The target was a DM13 domain-containing protein from Tylenchomorpha.

Target sequence: MLQSGPIKVLDTKTIEVTEFTFLSDNLPAWFMVGKEIMPNAKGHIVPIFDKINKSFNCDSLREYHNETVTLRLPDPFDIKDVFWFAIFSIPRNIPLSHIYLPYNDMQLPPDLVNLQTPQCIWRRNIA

Starting nanobody, numbered sequentially along the chain: DVQLVESGGGLVQPGGSLRLSCAASESIVRKNSMAWYRQGPGEQRELVAVILKSGRRIYADSVKGRFTISRDNAKNMVYLLMSNLRPEDTAVYYCNRLDKGPWGQGTQVTVSS

Backbone model:
Amino acid sequence: MLQSGPIKVLDTKTIEVTEFTFLSDNLPAWFMVGKEIMPNAKGHIVPIFDKINKSFNCDSLREYHNETVTLRLPDPFDIKDVFWFAIFSIPRNIPLSHIYLPYNDMQLPPDLVNLQTPQCIWRRNIA
Amino acid sequence: DVQLVESGGGLVQPGGSLRLSCAASESIVRKNSMAWYRQGPGEQRELVAVILKSGRRIYADSVKGRFTISRDNAKNMVYLLMSNLRPEDTAVYYCNRLDKGPWGQGTQVTVSS
């Protein structure tokens, strides 16, 4: 099961996924963004931001049960640099769900948090 | 009521060119990101080109360099200039707001020798 409430773009770097439920049956997936017309594996993993510890999580998604999740676009990207936002399984090379972000149609607050956001890199375990 | 009327399709030889037009009701073109989609025989409708409100253009890899999307906000028109057409471009072409219905009738483009 994969569902959520509204996807909120809070500022030029921050996305909030409200009421997020994700039951993947062991299918590894990530939040991702990209510039292409369709989601694909050349996109960029969007880390989950822990507001309390001010830390970022690049791991594949755990199970979520009606939770609000805060995301920050990896440096150097912001919302105007991307077109699609998706939940994507890199090993399977498939999108599970996606929306488009017509960012140029919005007036967005600047990012005042000013934290460096890591570039998450997925690597298959290769000896 | 959103109304969209596509026109400009036709029969053309490989390597030829066509210019598709989309007349939209009211101020839809100015207020939205606009897109062209196509649907070939027995296929699902696929997104081909997008023009954002900012004017940024995004294309499917299969048409990049050959198709150009544009719009005229004052006339409420969206265009798709297609050049170097190939048989695989044969489809009914539709314009719309990005990720929205309802759909117009579309305009048939047929590329064959």

All structures and binding effects described here were computed, and none was measured.

The first design put K53N/S54T/L98Y into the starting nanobody. In CDR2, K53 had hydrogen-bonded through its backbone to target D105 and S54 had touched target N104, while L98 in CDR3 had rested on target F83 and Y100. The variant was predicted to be a much worse binder than the start, which remained the current lead. N53 bonded to the backbone of target Y103, and T54 had no lasting contact. Y98 kept both aromatic partners, but binder D99 lost target Y100. The larger ring may have displaced its neighbor, though the three substitutions could not be separated.

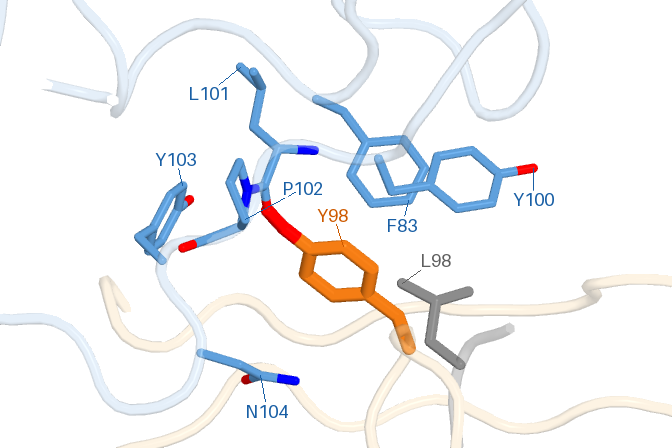
L98Y beside target F83 and Y100, with the old side chain gray, the new one orange and target residues blue. Each close-up shows one of several predicted models, with close polar atoms joined by dashes; only those that persist from model to model count as bonds in the text.

V50R/L52Q/I58L changed a hydrophobic stretch of CDR2, where V50 and I58 had covered target I37 and F83, and L52 had lain against target F83 and Y103. Carrying these substitutions, the modelled complex appeared less stable than the current lead. R50 bonded to the target backbone at F83 and L101, Q52 bonded to target N104, and L58 kept the old partners. The new hydrogen bonds perhaps did not repay the loss of nonpolar cover on target F83, which binder L98 also left.

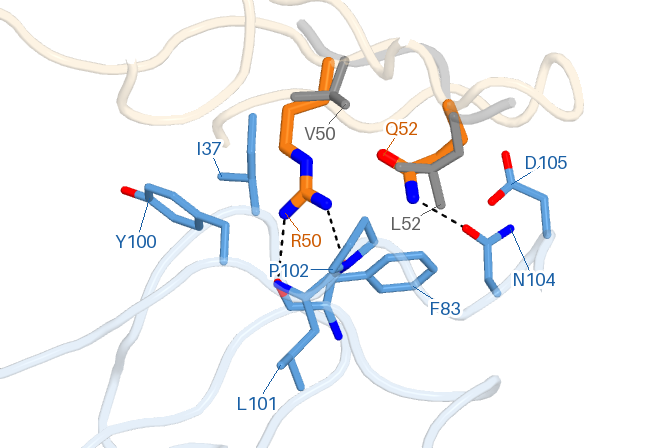
V50R/L52Q near target I37, F83, L101 and N104.

L98F alone replaced the CDR3 leucine that sat against target F83 and Y100. The computed result was a probable large impairment. F98 reached the same residues, but binder D99 again lost target Y100. A rigid ring at this position apparently added nothing and may have crowded the loop.

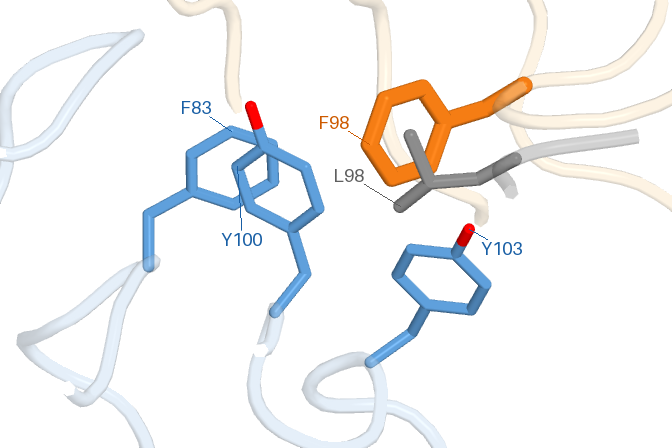
L98F with target F83, Y100 and Y103.

R56Y/I58T removed the CDR2 arginine that hydrogen-bonded to target Y103 and the isoleucine lying over target I37 and F83. Versus the current lead, the variant was predicted to be by far the weaker binder. It could not be placed reliably on the target, so no contacts were available to explain the loss.

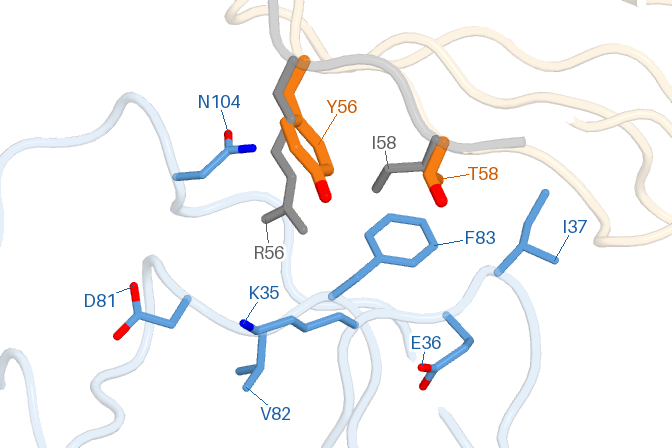
R56Y/I58T near target K35, I37, F83 and N104.

Next came L52W/S54Q/Y59I, all in CDR2. L52 had contacted target F83 and Y103, S54 had met target N104, and Y59 had only grazed target I37. Predicted engagement with the target faded sharply. W52 touched target F83 and N104 but not Y103, Q54 lay against target D105, and I59 stayed peripheral. Tryptophan may have been too bulky for the leucine's place, but it was not tested alone.

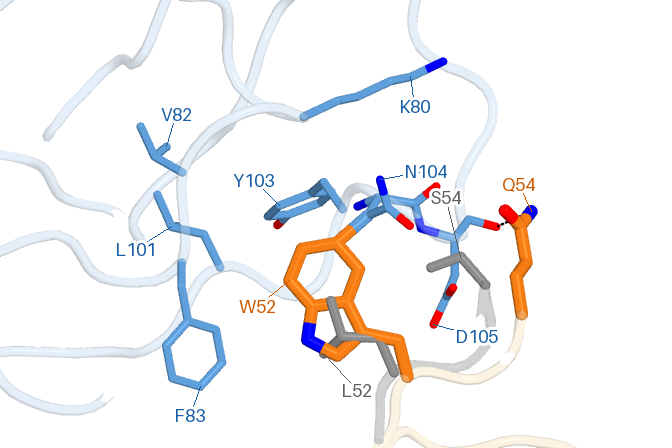
L52W/S54Q near target F83, Y103, N104 and D105.

S54G/I58F altered the serine beside target N104 and the isoleucine spanning target I37 and F83. This design was expected to bind much worse than the current lead. G54 only brushed target N104 and D105, while F58 kept target F83 but lost I37. Either a poorly fitting ring or a loop loosened by glycine could have been responsible.

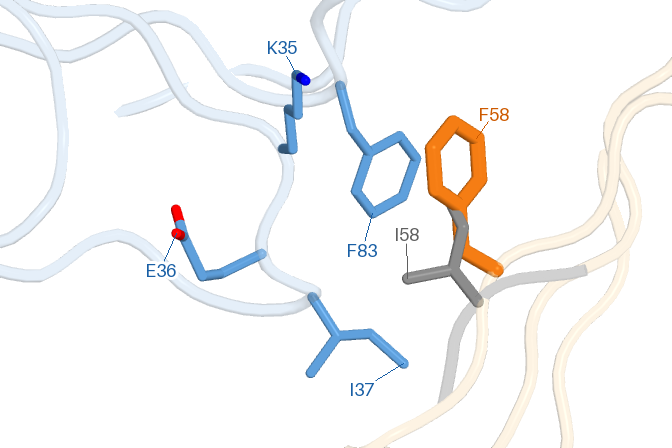
I58F with target K35, E36, I37 and F83.

L52V/R56K shortened the leucine against target F83 and Y103 and exchanged the arginine bonded to target Y103 for lysine. The modelled complex appeared about as stable as the current lead, and neither substitution was kept. V52 made only glancing contact with target F83, P102 and N104, and K56 with target N104. The contacts did not explain this tolerance, although both substitutions preserved the chemical character of their positions.

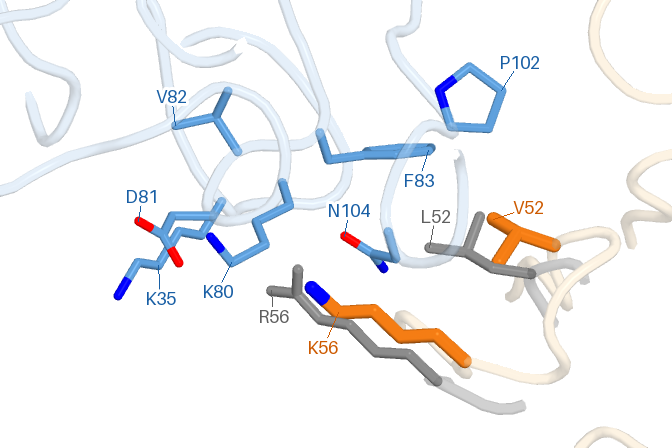
L52V/R56K near target F83, P102 and N104.

L52I/Y59V again changed the leucine on target F83 and Y103, this time along with the tyrosine at the edge of target I37. The prediction was a probable wash, and the current lead stayed. I52 retained both partners, and V59 was as marginal as the tyrosine. Position 52 seemed to accept similar aliphatic side chains, and the ring at 59 seemed dispensable.

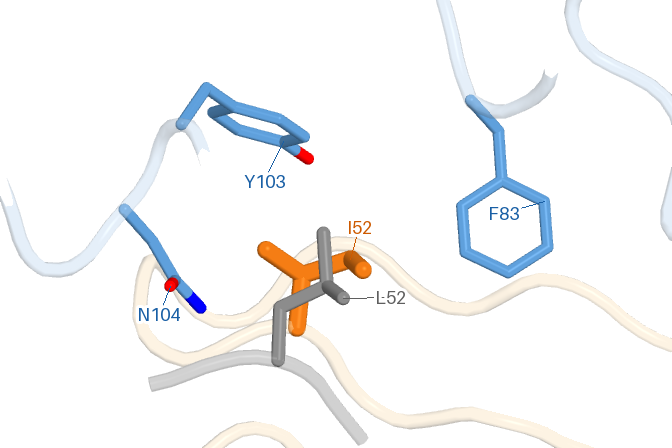
L52I with target F83, Y103 and N104.

R56L tested by itself the CDR2 arginine that hydrogen-bonded to target Y103. Versus the current lead, the variant was predicted to be the weaker binder. L56 scarcely reached target N104, and the bond was gone. Lysine had given up the same bond without an evident penalty, so the positive charge or long, flexible chain may have mattered more than that particular contact.

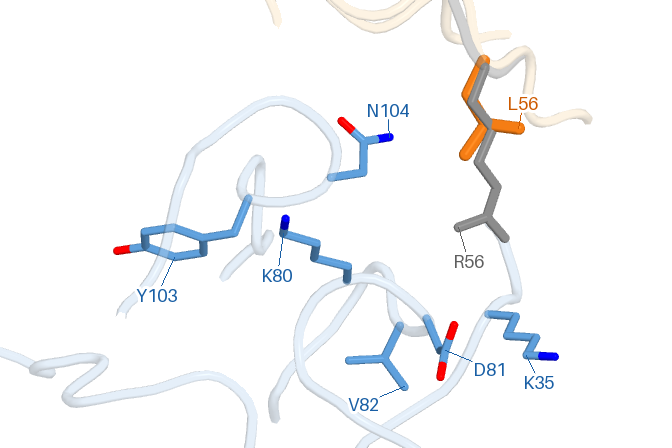
R56L near target D81, V82, Y103 and N104.

S33G/R56Y replaced the CDR1 serine that hydrogen-bonded to target D105 and the arginine bonded to target Y103. The variant's computed engagement with the target weakened. G33 made no persistent contact and Y56 merely skimmed target N104, although the backbone of binder S54 picked up target D105. The result fit a preference for a basic residue at 56, but the missing serine hydroxyl could also have contributed.

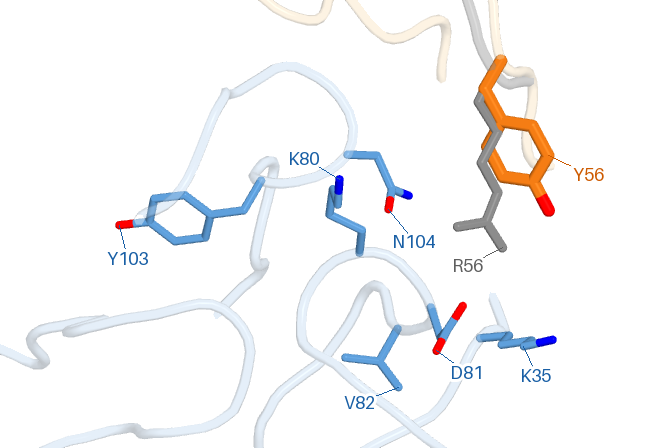
R56Y near target D81, V82, Y103 and N104.

K53R changed the CDR2 lysine that lay against target D105 and bonded to it through the backbone. The variant was predicted to be about as good a binder as the current lead, and was not adopted. R53 formed a salt bridge with target D105 in place of the backbone bond. One polar interaction had presumably been traded for another of similar worth.

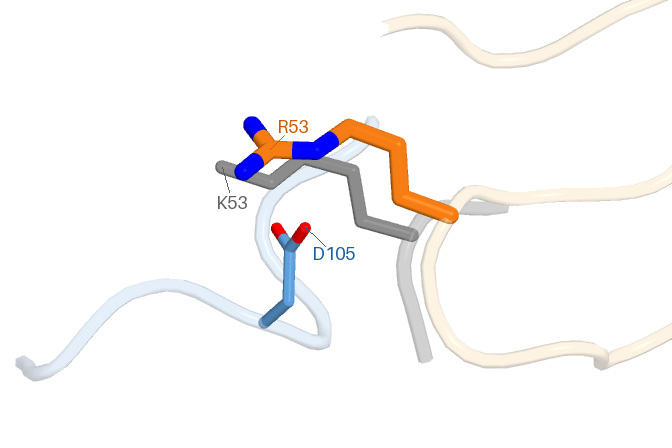
K53R beside target D105.

S33Y/L52M/I58E replaced the serine bonded to target D105, the leucine on target F83 and Y103, and the isoleucine on target I37 and F83. With these substitutions, the modelled complex appeared far less stable than the current lead. No dependable binding arrangement emerged. A charged carboxylate beside the hydrophobic patch and a large ring at 33 were both plausible, unconfirmed causes.

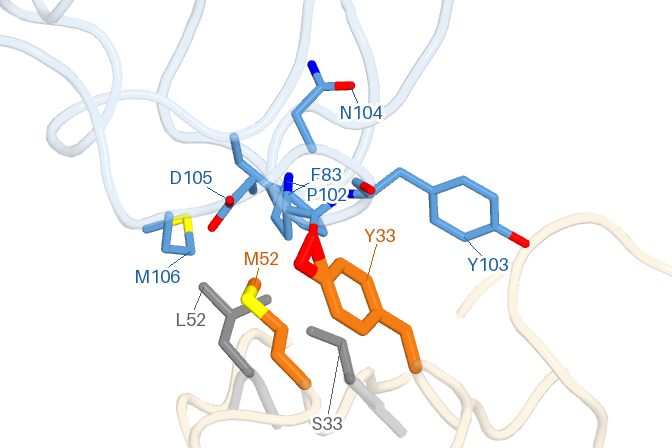
S33Y/L52M near target F83, Y103, N104 and D105.

S33K/S54T/R56A changed the residues that had met target D105, N104 and Y103, respectively. The computed outcome was a probable impairment. K33 bonded to target N104 and the backbone of L101 and touched P102, T54 leaned on target D105, and A56 lost steady contact. The gains at 33 may have been outweighed by removing the basic side chain at 56.

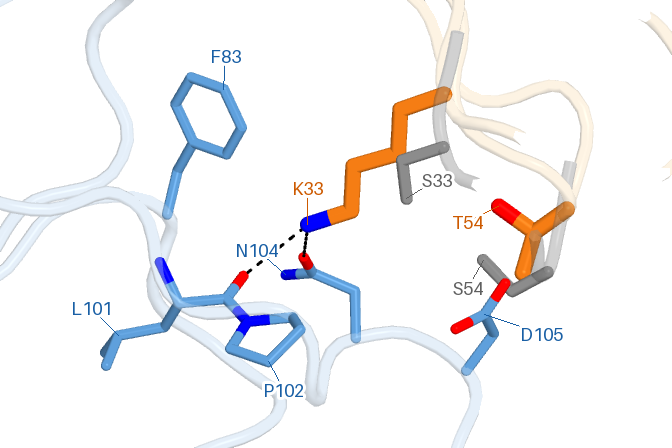
S33K/S54T near target L101, P102, N104 and D105.

L52R/I58L/D99L altered both CDR2 residues flanking position 56 that touched target F83, namely L52 and I58, and the CDR3 aspartate resting on target Y100. Versus the current lead, the variant was expected to be a much weaker binder. Its position on the target was uncertain, leaving the cause open, though a charge at 52 would probably suit the neighboring aromatic surface poorly.

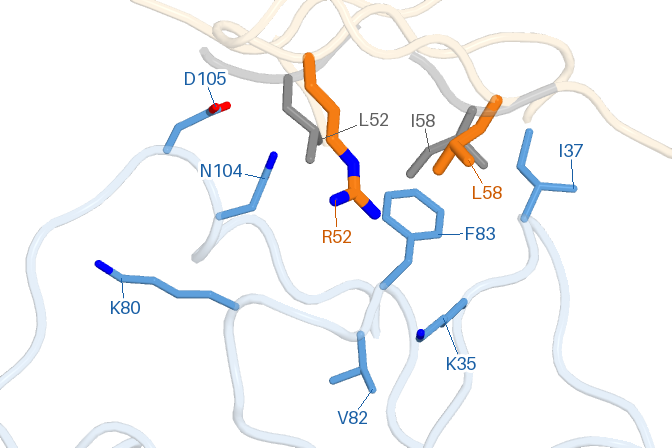
L52R/I58L near target I37, F83 and N104.

S54R/L98F combined a substitution beside target N104 with one against target F83 and Y100. Predicted engagement fell steeply. R54 bonded to the backbone of target N104 and F98 kept the leucine's partners, but binder L47 and D99 both lost target Y100. L98F had fared similarly alone, so it was probably sufficient to explain the decline.

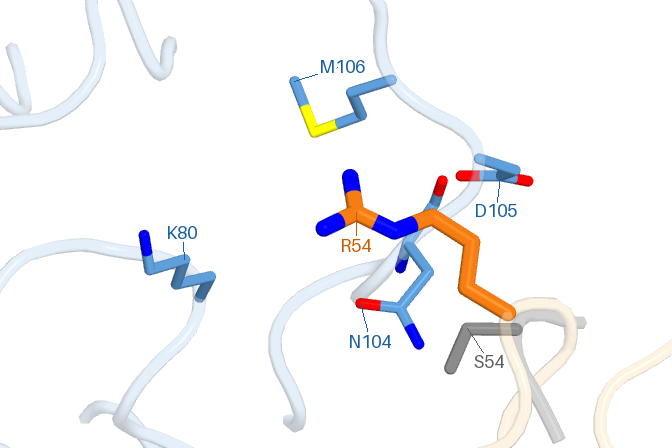
S54R near target K80, N104, D105 and M106.

V50W/R56N replaced the valine against target I37 and F83 and the arginine bonded to target Y103. The variant was predicted to be a far worse binder than the current lead. The model did not settle on a trustworthy complex. Tryptophan may have overfilled the valine's space, and the charge at 56 was gone as well.

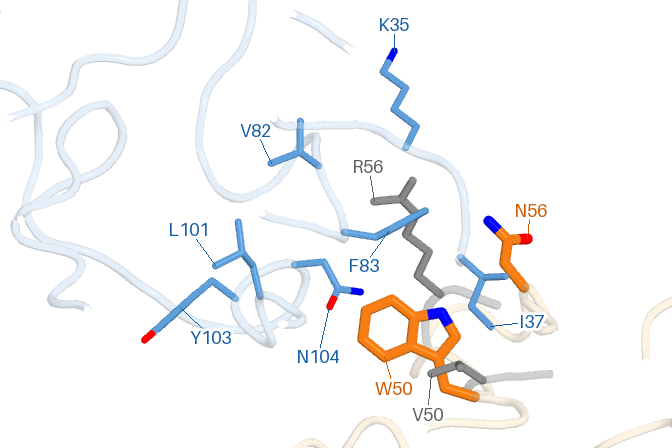
V50W/R56N near target I37, F83 and Y103.

K53R/R56K/I58N changed the lysine at target D105, the arginine at target Y103 and the isoleucine over target I37 and F83. Carrying these substitutions, the modelled complex appeared more stable, and the design became the current lead. The nanobody shifted on the target. R53 lost steady contact, while K56 bonded to the target backbone at V82 and L101 and lay along F83 and P102. N58 kept the isoleucine's partners and added a bond to the backbone of target K35. Binder L52 gained target Y100, and binder D99 bonded to target H98 and Y100, whereas binder L47 left target Y100 and binder L98 left target F83.

Lysine's ammonium group and asparagine's amide are both suited to donating hydrogen bonds to backbone carbonyls, which probably supported the new position. K53R and R56K had appeared in neutral designs before, which pointed to I58N or the combination, but I58N was never tested alone.

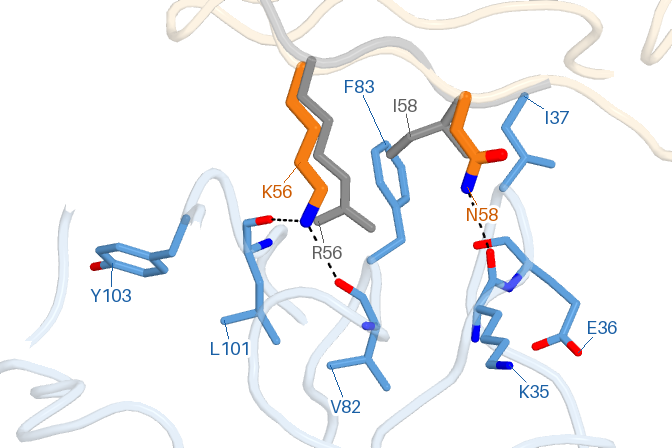
R56K/I58N near target K35, I37, V82, F83 and L101, with the old binder laid onto the new pose.

Y59V/D99E was made on this new lead, in which Y59 grazed target I37 and D99 hydrogen-bonded to target H98 and Y100. The prediction was a probable improvement, and both substitutions were carried forward. V59 remained marginal, while E99 kept the bonds and now lay against target H98 as well as Y100. Binder S54 also bonded to the backbone of target P102, and binder D61 formed a salt bridge with target K42. Glutamate's extra reach may have helped, although the two substitutions could not be told apart.

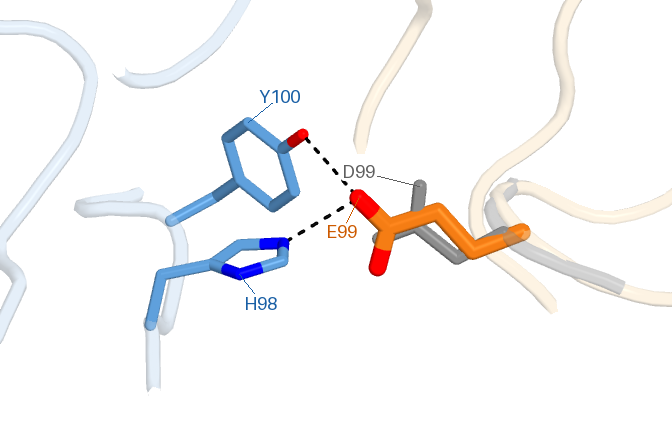
D99E with target H98 and Y100.

S54F replaced the CDR2 serine that now touched target P102 and bonded to its backbone. Versus the current lead, the variant was predicted to be the stronger binder, and it was kept. F54 spread across target P102, Y103 and Q107, and its backbone bonded to target N104. Binder L47 gained target M38 and binder K56 reached target I79 and K80, while binder E99 let go of target Y100. The ring probably buried more surface than serine could. Earlier substitutions at 54 had all come in combinations and before the shift, so they said little about this setting.

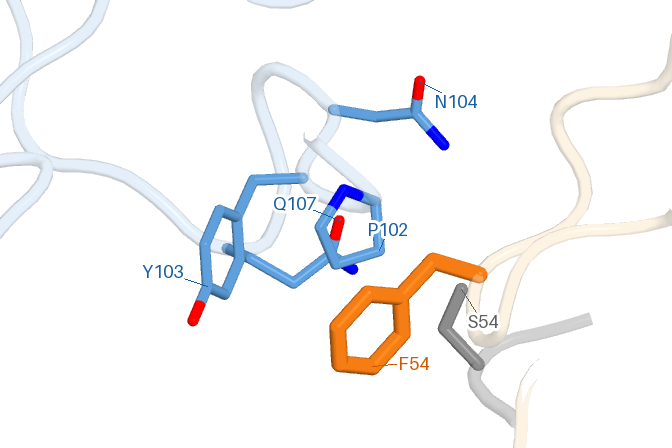
S54F with target P102, Y103, N104 and Q107.

The best design overall carried K53R/S54F/R56K/I58N/Y59V/D99E. It had a confidently modelled interface and was predicted to bind far better than the starting nanobody.

Final sequence: DVQLVESGGGLVQPGGSLRLSCAASESIVRKNSMAWYRQGPGEQRELVAVILRFGKRNVADSVKGRFTISRDNAKNMVYLLMSNLRPEDTAVYYCNRLEKGPWGQGTQVTVSS

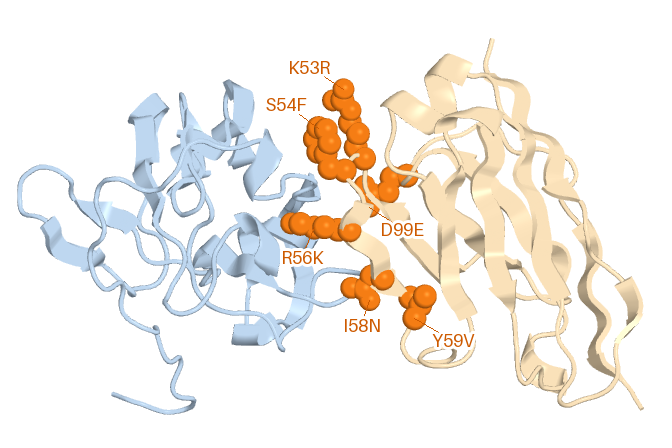
The whole final complex, with the target pale blue, the binder pale orange and side chains that differ from the start as orange spheres.

The predictions favored a binder that covered target I37, F83 and Y100 with modest aliphatic side chains, supplied by L47, V50, L52 and L98, and placed hydrogen-bond donors against the nearby target backbone. Lysine at binder position 56 reached that backbone at I79, V82, L101 and Y103, and asparagine at 58 reached it at K35 while still covering I37 and F83. In the shifted arrangement, phenylalanine at binder 54 suited the surface around target P102, Y103 and Q107, and glutamate at 99 paired with target H98. Binder positions 53 and 59 appeared to contribute little directly.

The predictions most clearly disfavored an aromatic ring at binder 98 and loss of the basic side chain at 56. Bulky, charged or strongly polar replacements at 50 and 52, and a ring or an acid at 58, also accompanied weaker predicted binding, though only in combination with other substitutions.